# Mutating a minibinder against a Methylobacterium PepSY protein

The surface this binder covers is a stretch of strands, with a helix on one side and loops on the other, where charged side chains surround a few nonpolar ones. It belongs to a PepSY domain-containing protein from Methylobacterium, and the sequence shown may be just one domain.

Target: MTGPIRLATITALFVAATAMPARADRAPNAEERTAIEKKLQSEGYTAWESIELEDSGVWEIDDAVGKDGKKYDLRLKSGTYEITDRKAD

Starting binder, 64 residues: SERRRLWLAAVRAIVAANRDPTAETVLRLRQAIERLPPDLAENFAPGFANVVRAYREEEARRSQ

Computed backbone of the complex, before any changes:
């Protein structure tokens, strides 16, 4: 169960030019998803939490589950789907 | 959150099934995936298919 929740209602402060959420990353279409899944499986990843295309053109895979049972955040190059970065969760 | 909790349960199940693909671990994985929201369940589909294939290969080996 959760500990106590601090309830802070801050409703009156408008910070001019508050950072808008970045443009939403998009989900892969069917062709992209198939290619990414094939790449992830070929590298030994068995499941993941999300796949999103960043505005930069880089694919971000959150919590990809490796065969070691550990979770990794991965970045893949668009077009080739080469894994260019991996960080342990 | 319940979404995160269900996701983590499916992760534990797929890790167990990858480690030891038996009728029981495959069934537990299928059940865990069935509890997931559809978008998360989709992310387990390829891994589940691979686990099922591994299970069938183990079954064939034990028939020898």
């Amino acid at each position: 169960m959760t500990g106590p929740i601090r309830l802070a209602t801050i409703t009156a402060l408008f910070v001019a030019a508050t950072a808008m959420p970045a443009r939403a990353d998009r989900a892969p279409n069917a062709e992209e998803r198939t290619a990414i899944e094939k790449k992830l499986q070929s590298e030994g990843y068995t499941a993941w939490e999300s796949i999103e295309l960043e505005d930069s053109g880089v694919w971000e895979i959150d919590d990809a589950v490796g065969k070691d049972g550990k979770k990794y955040d991965l970045r893949l190059k668009s077009g080739t789907y080469e894994i260019t970065d991996r960080k342990a969760d | 959150s319940e979404r995160r909790r269900l996701w983590l349960a499916a992760v534990r199940a797929i890790v167990a099934a990858n480690r030891d693909p038996t009728a029981e671990t495959v069934l537990r994985l299928r059940q865990a995936i069935e509890r997931l929201p559809p978008d998360l369940a989709e992310n387990f589909a390829p891994g589940f298919a691979n686990v099922v294939r591994a299970y069938r290969e183990e079954e064939a080996r034990r028939s020898q």

The binder's helix 1 lies across the target's strands and loops, while its helix 3 reaches both the strands and the target's helix. All structures and changes in binding described here are computed, not measured. Each mutant is made from, and compared with, the working design, meaning the best binder so far.

## Glu42 to Asp

Q: What happens when binder Glu42, in helix 3, becomes Asp?

A: The mutation is predicted to diminish binding. Glu42 packs against target Arg33 and forms a salt bridge with it, whereas the shorter Asp only grazes target Glu37. Keeping a negative charge near that acid, with nothing to pair it, may be the cost.

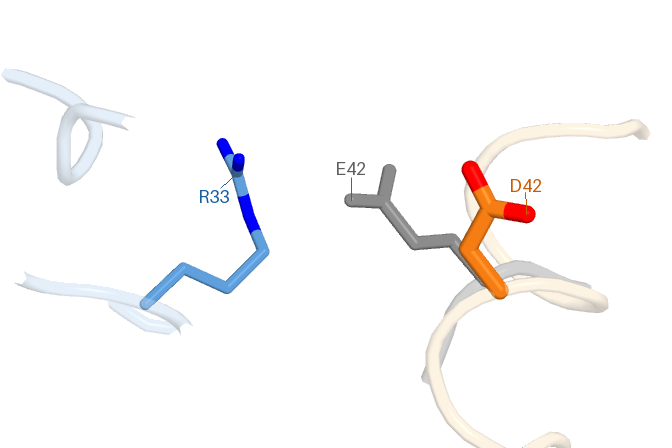
Glu42 to Asp beside target Arg33, with the old side chain gray, the new one orange and target residues blue. Only one of the repeated predictions is pictured each time, with dashes for its possible hydrogen bonds; the description keeps to bonds found in a majority of the models.

## Gly47 to Gln

Q: How does Gln fare in place of binder Gly47, in helix 3?

A: It brings a large predicted loss. Gly47 lightly touches target Gln41 and Thr46, and the mutant cannot be placed reliably on the target. The helix probably passes too close here to leave room for Gln.

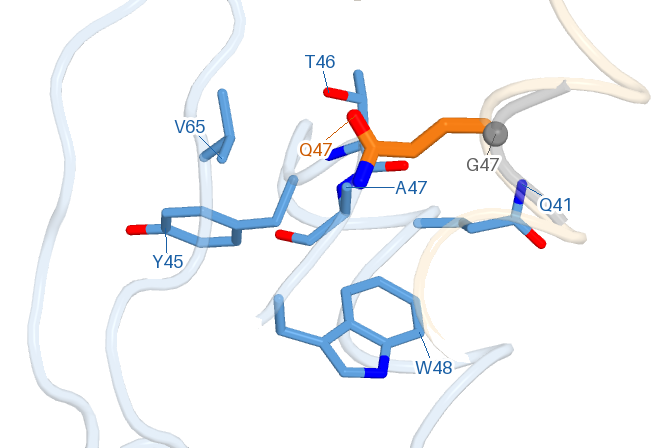
Gly47 to Gln, overlaid on the earlier pose, near target Gln41, Thr46 and Ala47.

## Glu42 to Gln

Q: What if binder Glu42 becomes Gln?

A: This is predicted to boost binding greatly, and the mutant becomes the working design. The salt bridge disappears, leaving only light contact with target Arg33 and Glu37, so the contacts alone do not explain the gain. Gln keeps Glu's length without its charge, which may relieve repulsion from target Glu37 and the generally acidic surface.

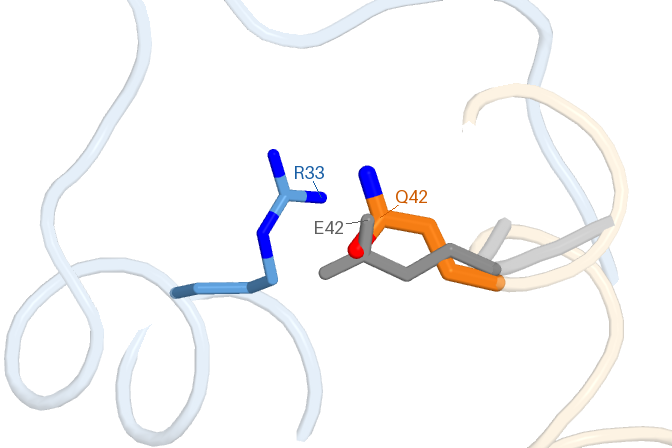
Glu42 to Gln beside target Arg33.

## Val15 to Thr

Q: What follows from changing binder Val15, in helix 1, to Thr?

A: The result is a predicted gain, and Thr15 joins Gln42 in the working design. Val packs on target Gly69; Thr also reaches target Asp68, and binder Trp7 adds contact with target Val65. Thr is about Val's size but carries a hydroxyl, which plausibly suits this polar loop.

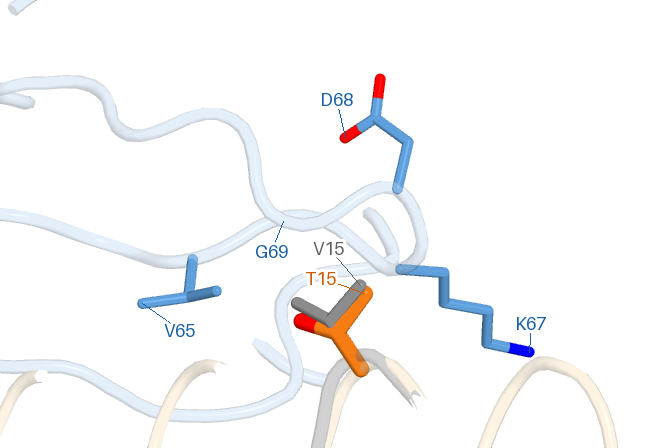
Val15 to Thr near target Asp68 and Gly69.

## Leu40 to Pro

Q: What does Pro do in place of binder Leu40, in helix 3?

A: It is predicted to diminish binding sharply. Leu40 rests against target Glu49, but the mutant has no dependable binding pose. Pro lacks both Leu's reach and a backbone NH, so it may remove packing and distort the helix.

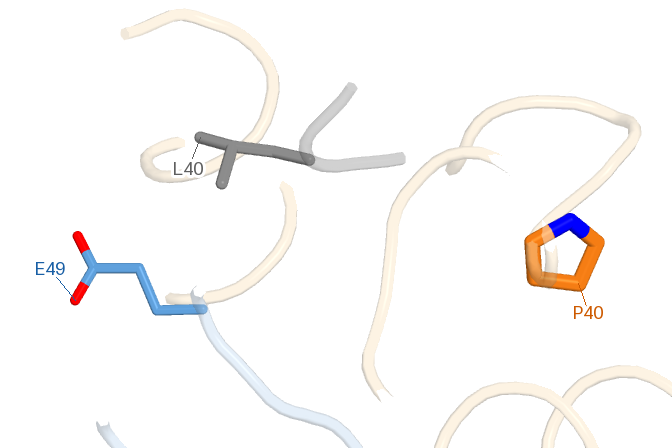
Leu40 to Pro, overlaid on the earlier pose, beside target Glu49.

## Phe44 to Ala

Q: What is the effect of changing binder Phe44, in helix 3, to Ala?

A: A predicted loss follows. Phe covers target Ala47, while Ala only brushes target Thr46 and Ala47. Helix 1 rearranges too: binder Trp7 leaves target Val65 and Lys71 for Ala47 and a hydrogen bond to Asp63, binder Val11 meets target Lys71, and binder Ile14 loses target Thr46. The ring seems to help position its neighbors.

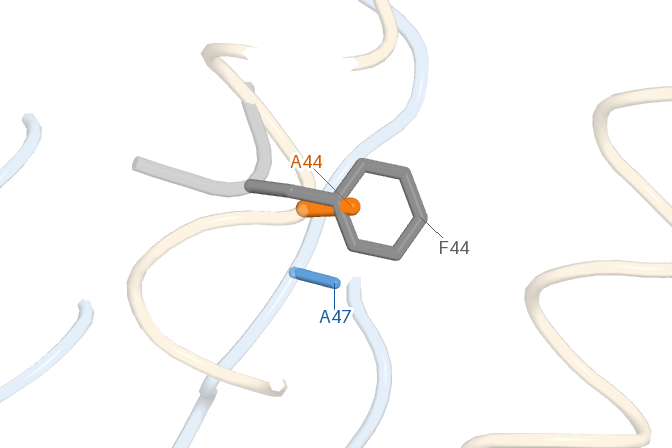
Phe44 to Ala beside target Ala47.

## Ile14 to Leu

Q: What happens when binder Ile14, in helix 1, becomes Leu?

A: The predicted loss is large, although both residues pack on target Thr46. Binder Gly47 gains a backbone hydrogen bond to that residue, but binder Thr15 loses target Asp68, and binder Pro46 loses its backbone hydrogen bond to target Gln41. Moving the side chain's branch point may be enough to shift the fit.

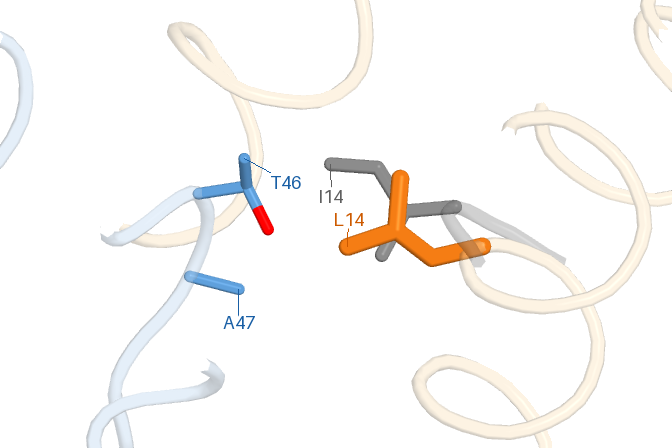
Ile14 to Leu near target Thr46 and Ala47.

## Asn43 to Met

Q: How does the binder respond to Met in place of Asn43, in helix 3?

A: Predicted binding falls steeply. Asn43 hydrogen-bonds to target Arg33 and Trp48 and to the backbone of target Trp48 and Glu49, and also packs on Trp48. The mutant has no reliable pose, probably because Met cannot replace an amide that both donates and accepts hydrogen bonds.

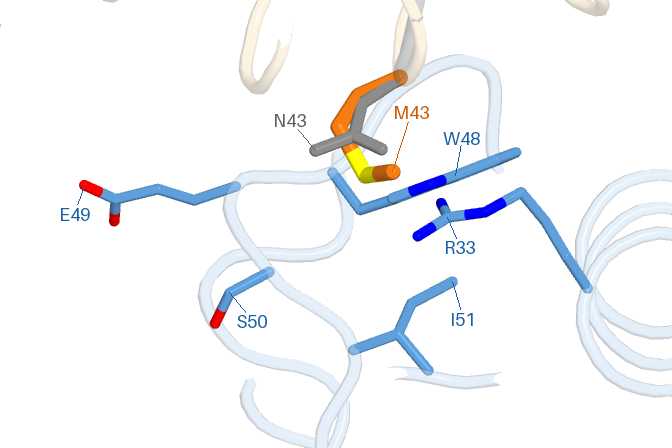
Asn43 to Met, overlaid on the earlier pose, near target Arg33, Trp48 and Glu49.

## Phe44 to Trp

Q: What if binder Phe44 becomes Trp?

A: The mutation is predicted to diminish binding greatly. The new ring still packs on target Ala47, but binder Trp7 loses contact with target Trp48. The extra bulk may crowd the space between the binder's helices and the target's strand.

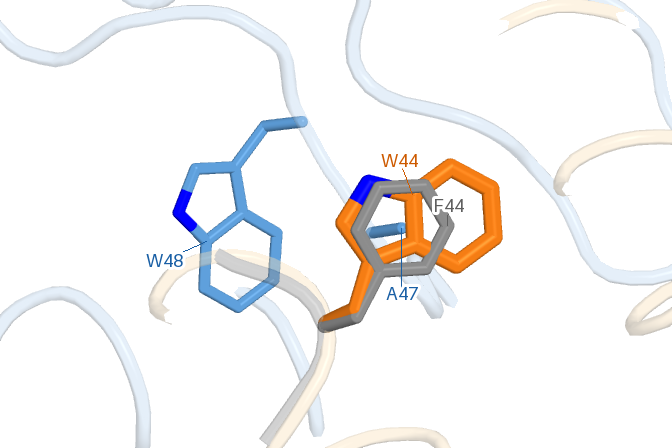
Phe44 to Trp near target Ala47 and Trp48.

## Thr15 to Asp

Q: What comes of replacing binder Thr15 with Asp?

A: A large predicted loss results. Thr packs on target Asp68 and Gly69, while Asp hardly reaches Gly69, and binder Trp7 loses target Trp48 and Val65. Repulsion from target Asp68 is a likely contributor.

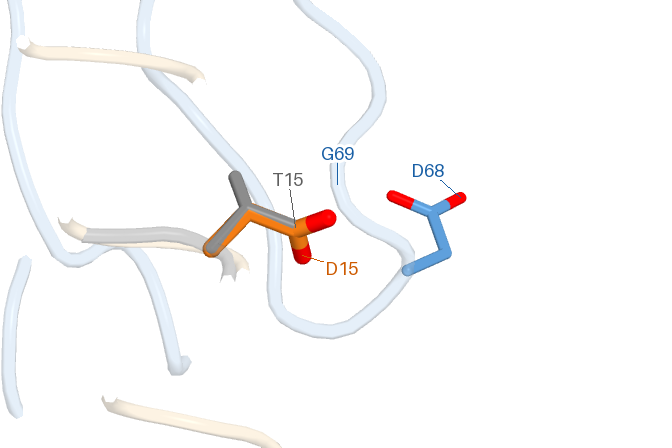
Thr15 to Asp near target Asp68 and Gly69, with the old binder overlaid on the new pose.

## Thr15 to Ile

Q: How does Ile compare with Thr at binder position 15?

A: Ile is predicted to diminish binding. It keeps target Gly69 and trades Asp68 for Val65, while binder Trp7 loses target Trp48 and Val65. Ile branches like Thr but is larger and nonpolar, and it may take up room that Trp7 uses.

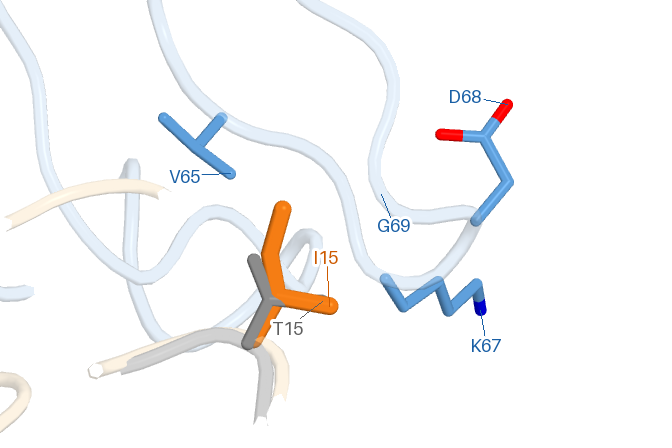
Thr15 to Ile near target Val65, Asp68 and Gly69.

## Phe44 to Met

Q: What does Met do in place of binder Phe44?

A: It gives a large predicted loss, despite still packing on target Ala47. Binder Trp7 shifts as it does in the Ala44 mutant, binder Leu8 meets target Lys71, and binder Asn43 loses a hydrogen bond to target Trp48. A flexible chain apparently cannot supply the support of Phe's flat ring.

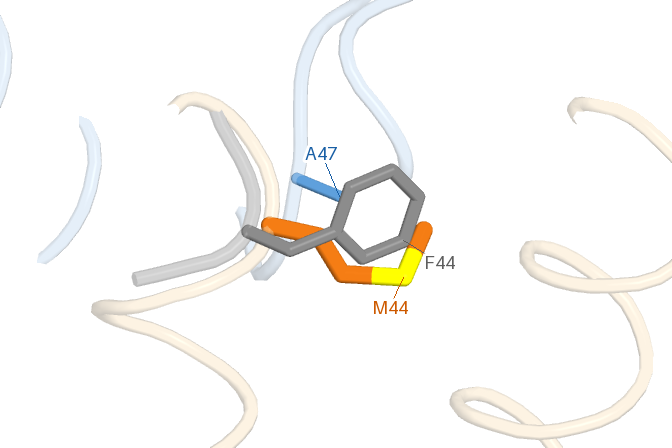
Phe44 to Met beside target Ala47.

## Pro46 to Glu

Q: What happens when binder Pro46, in helix 3, becomes Glu?

A: Binding is predicted to diminish sharply. Pro46 packs on target Glu37, Gln41 and Trp48, and its backbone hydrogen-bonds to Gln41. The mutant's placement is uncertain, perhaps because Glu brings a negative charge next to target Glu37 and into a partly nonpolar spot.

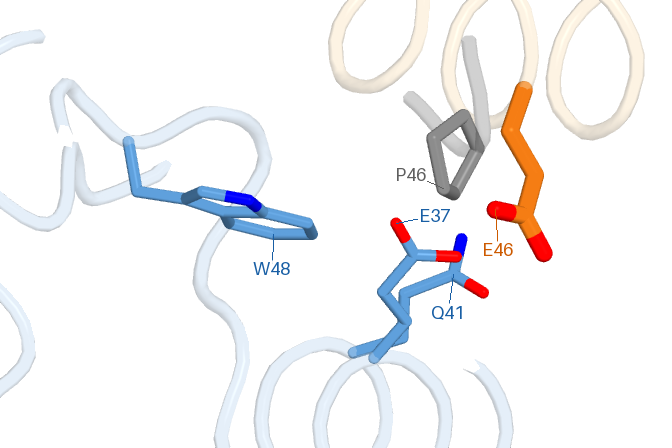
Pro46 to Glu, overlaid on the earlier pose, near target Glu37, Gln41 and Trp48.

## Thr15 to Arg

Q: What is the effect of changing binder Thr15 to Arg?

A: The predicted loss is large. Arg packs on target Gly69 and hydrogen-bonds to its backbone, but gives up target Asp68 without forming a salt bridge. Binder Trp7 loses target Val65, and binder Arg4 ends up near the like-charged target Lys71. The long side chain may push helix 1 out of position.

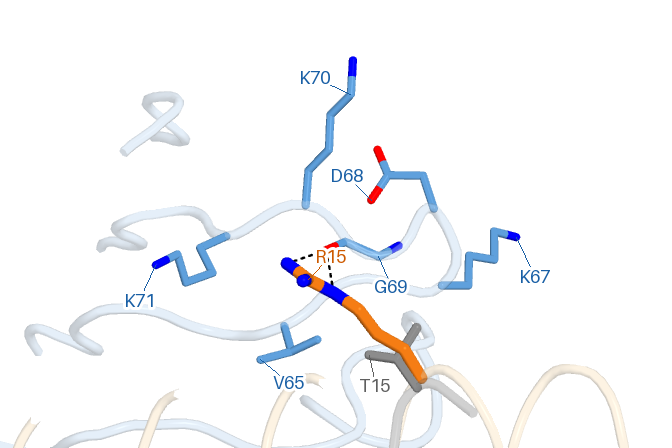
Thr15 to Arg near target Asp68, Gly69 and Lys71.

## Val11 to Glu

Q: How does Glu fare in place of binder Val11, in helix 1?

A: It produces a predicted loss. Both residues pack on target Val65. Binder Trp7 and Asn18 gain hydrogen bonds to the target's Trp48 backbone and Thr46, respectively, while binder Thr15 loses target Asp68. Setting a charge against nonpolar Val65 may cost more than those bonds return.

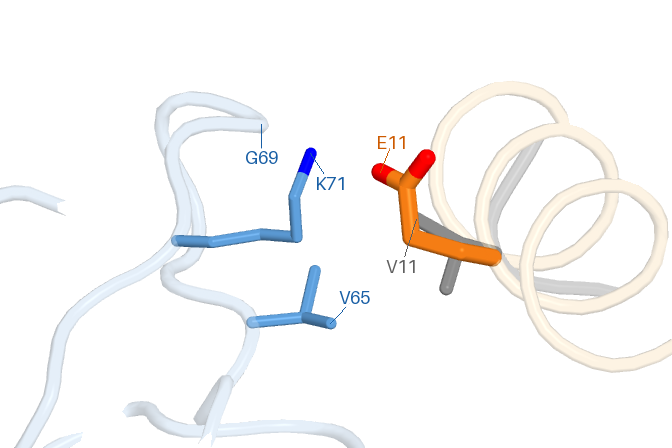
Val11 to Glu near target Val65, Gly69 and Lys71.

## Ile14 to Glu

Q: What follows if binder Ile14 becomes Glu?

A: This is predicted to diminish binding severely. Ile14 packs on target Thr46, whereas the mutant yields no trustworthy pose. Glu lacks Ile's branched shape, and its charge would probably be partly buried here.

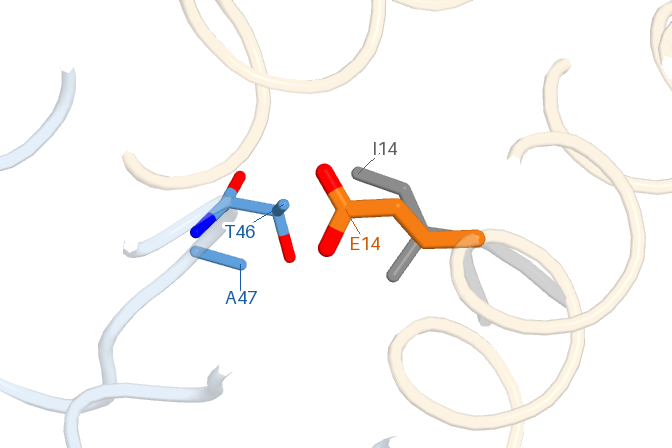
Ile14 to Glu, overlaid on the earlier pose, near target Thr46 and Ala47.

## Val11 to Thr

Q: What does Thr do in place of binder Val11?

A: Predicted binding is essentially unchanged, and the working design keeps Val. Thr packs on target Val65 as Val does, probably because their shapes are so alike. Binder Thr15 loses target Asp68 at no clear cost, so that contact alone may not account for Thr15's advantage.

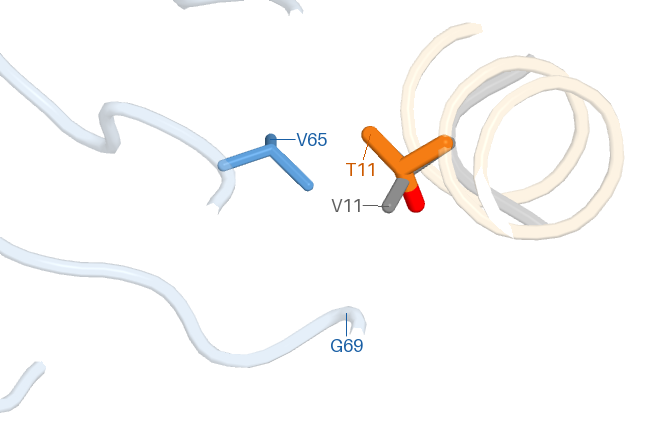
Val11 to Thr near target Val65 and Gly69.

## Pro46 to Val

Q: What happens when binder Pro46 becomes Val?

A: Predicted binding holds about steady, and Pro stays. Val packs on target Gln41 but gives up Pro's other contacts, while binder Asn18 gains a hydrogen bond to target Thr46. Set beside the Glu46 mutant, this suggests that being compact and uncharged matters more than having Pro's ring.

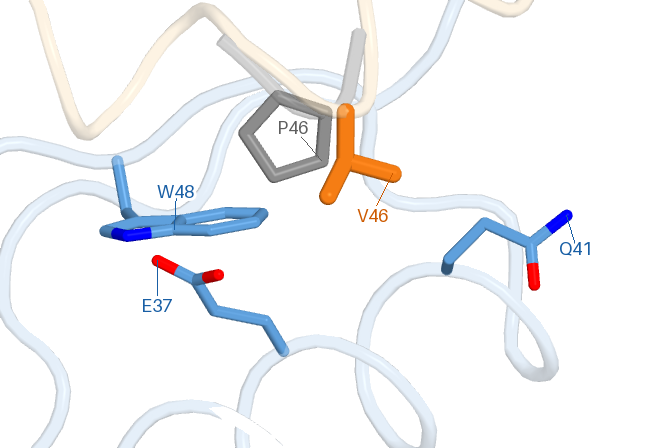
Pro46 to Val near target Glu37, Gln41 and Trp48.

## Thr15 to Trp

Q: How does Trp compare with Thr at binder position 15?

A: Trp brings a large predicted loss. It packs on target Gly69 but no longer on Asp68. That small contact change does not explain the size of the loss, though the bulky ring may fit poorly against the loop.

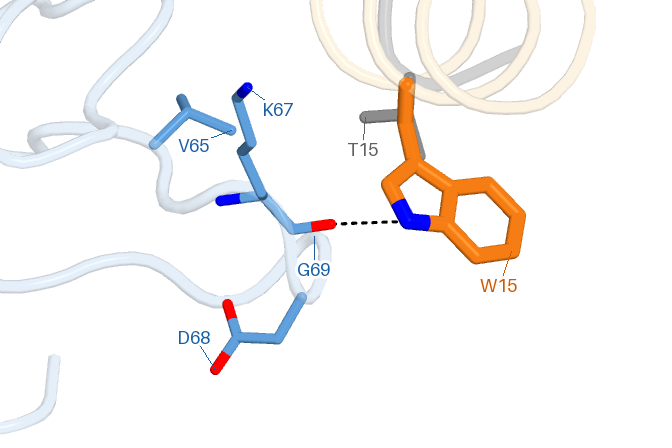
Thr15 to Trp near target Asp68 and Gly69.

## The final design

The best design carries Glu42 to Gln and Val15 to Thr. It shows a large predicted gain over the starting binder, and its interface is modelled with confidence.

Final binder: SERRRLWLAAVRAITAANRDPTAETVLRLRQAIERLPPDLAQNFAPGFANVVRAYREEEARRSQ

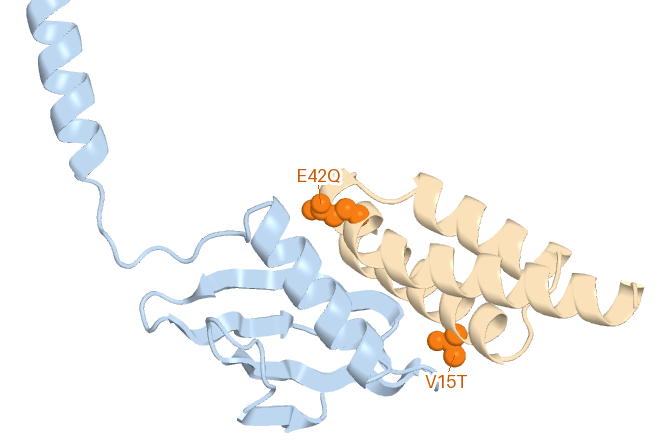
The whole final complex, with the target pale blue, the binder pale orange and the side chains changed from the start as orange spheres.

## What this target wants from a binder

In helix 3, the predictions favor Asn43 for hydrogen bonding to target Arg33, Trp48 and Glu49, and Phe44 over target Ala47, where smaller, larger and more flexible replacements all lose ground. They favor neutral Gln at binder position 42 beside target Arg33, and compact Pro or Val at binder position 46 against target Gln41. Binder Leu40 and Gly47 are best kept, though each is compared with only one alternative.

In helix 1, they favor side chains that branch close to the backbone: Val or Thr at position 11 on target Val65, Ile14 on target Thr46, and small, polar Thr15 against target Asp68 and Gly69. Binder Arg4 forms salt bridges with target Glu49 and Asp63, and binder Trp7 packs across the strands, but neither is tested by mutation.

The predictions argue against acidic residues at binder positions 11, 14, 15, 42 and 46, added bulk at 15, 44 and 47, and Pro at 40. Overall, they favor close-fitting, uncharged side chains at the positions tested, even at the price of a salt bridge.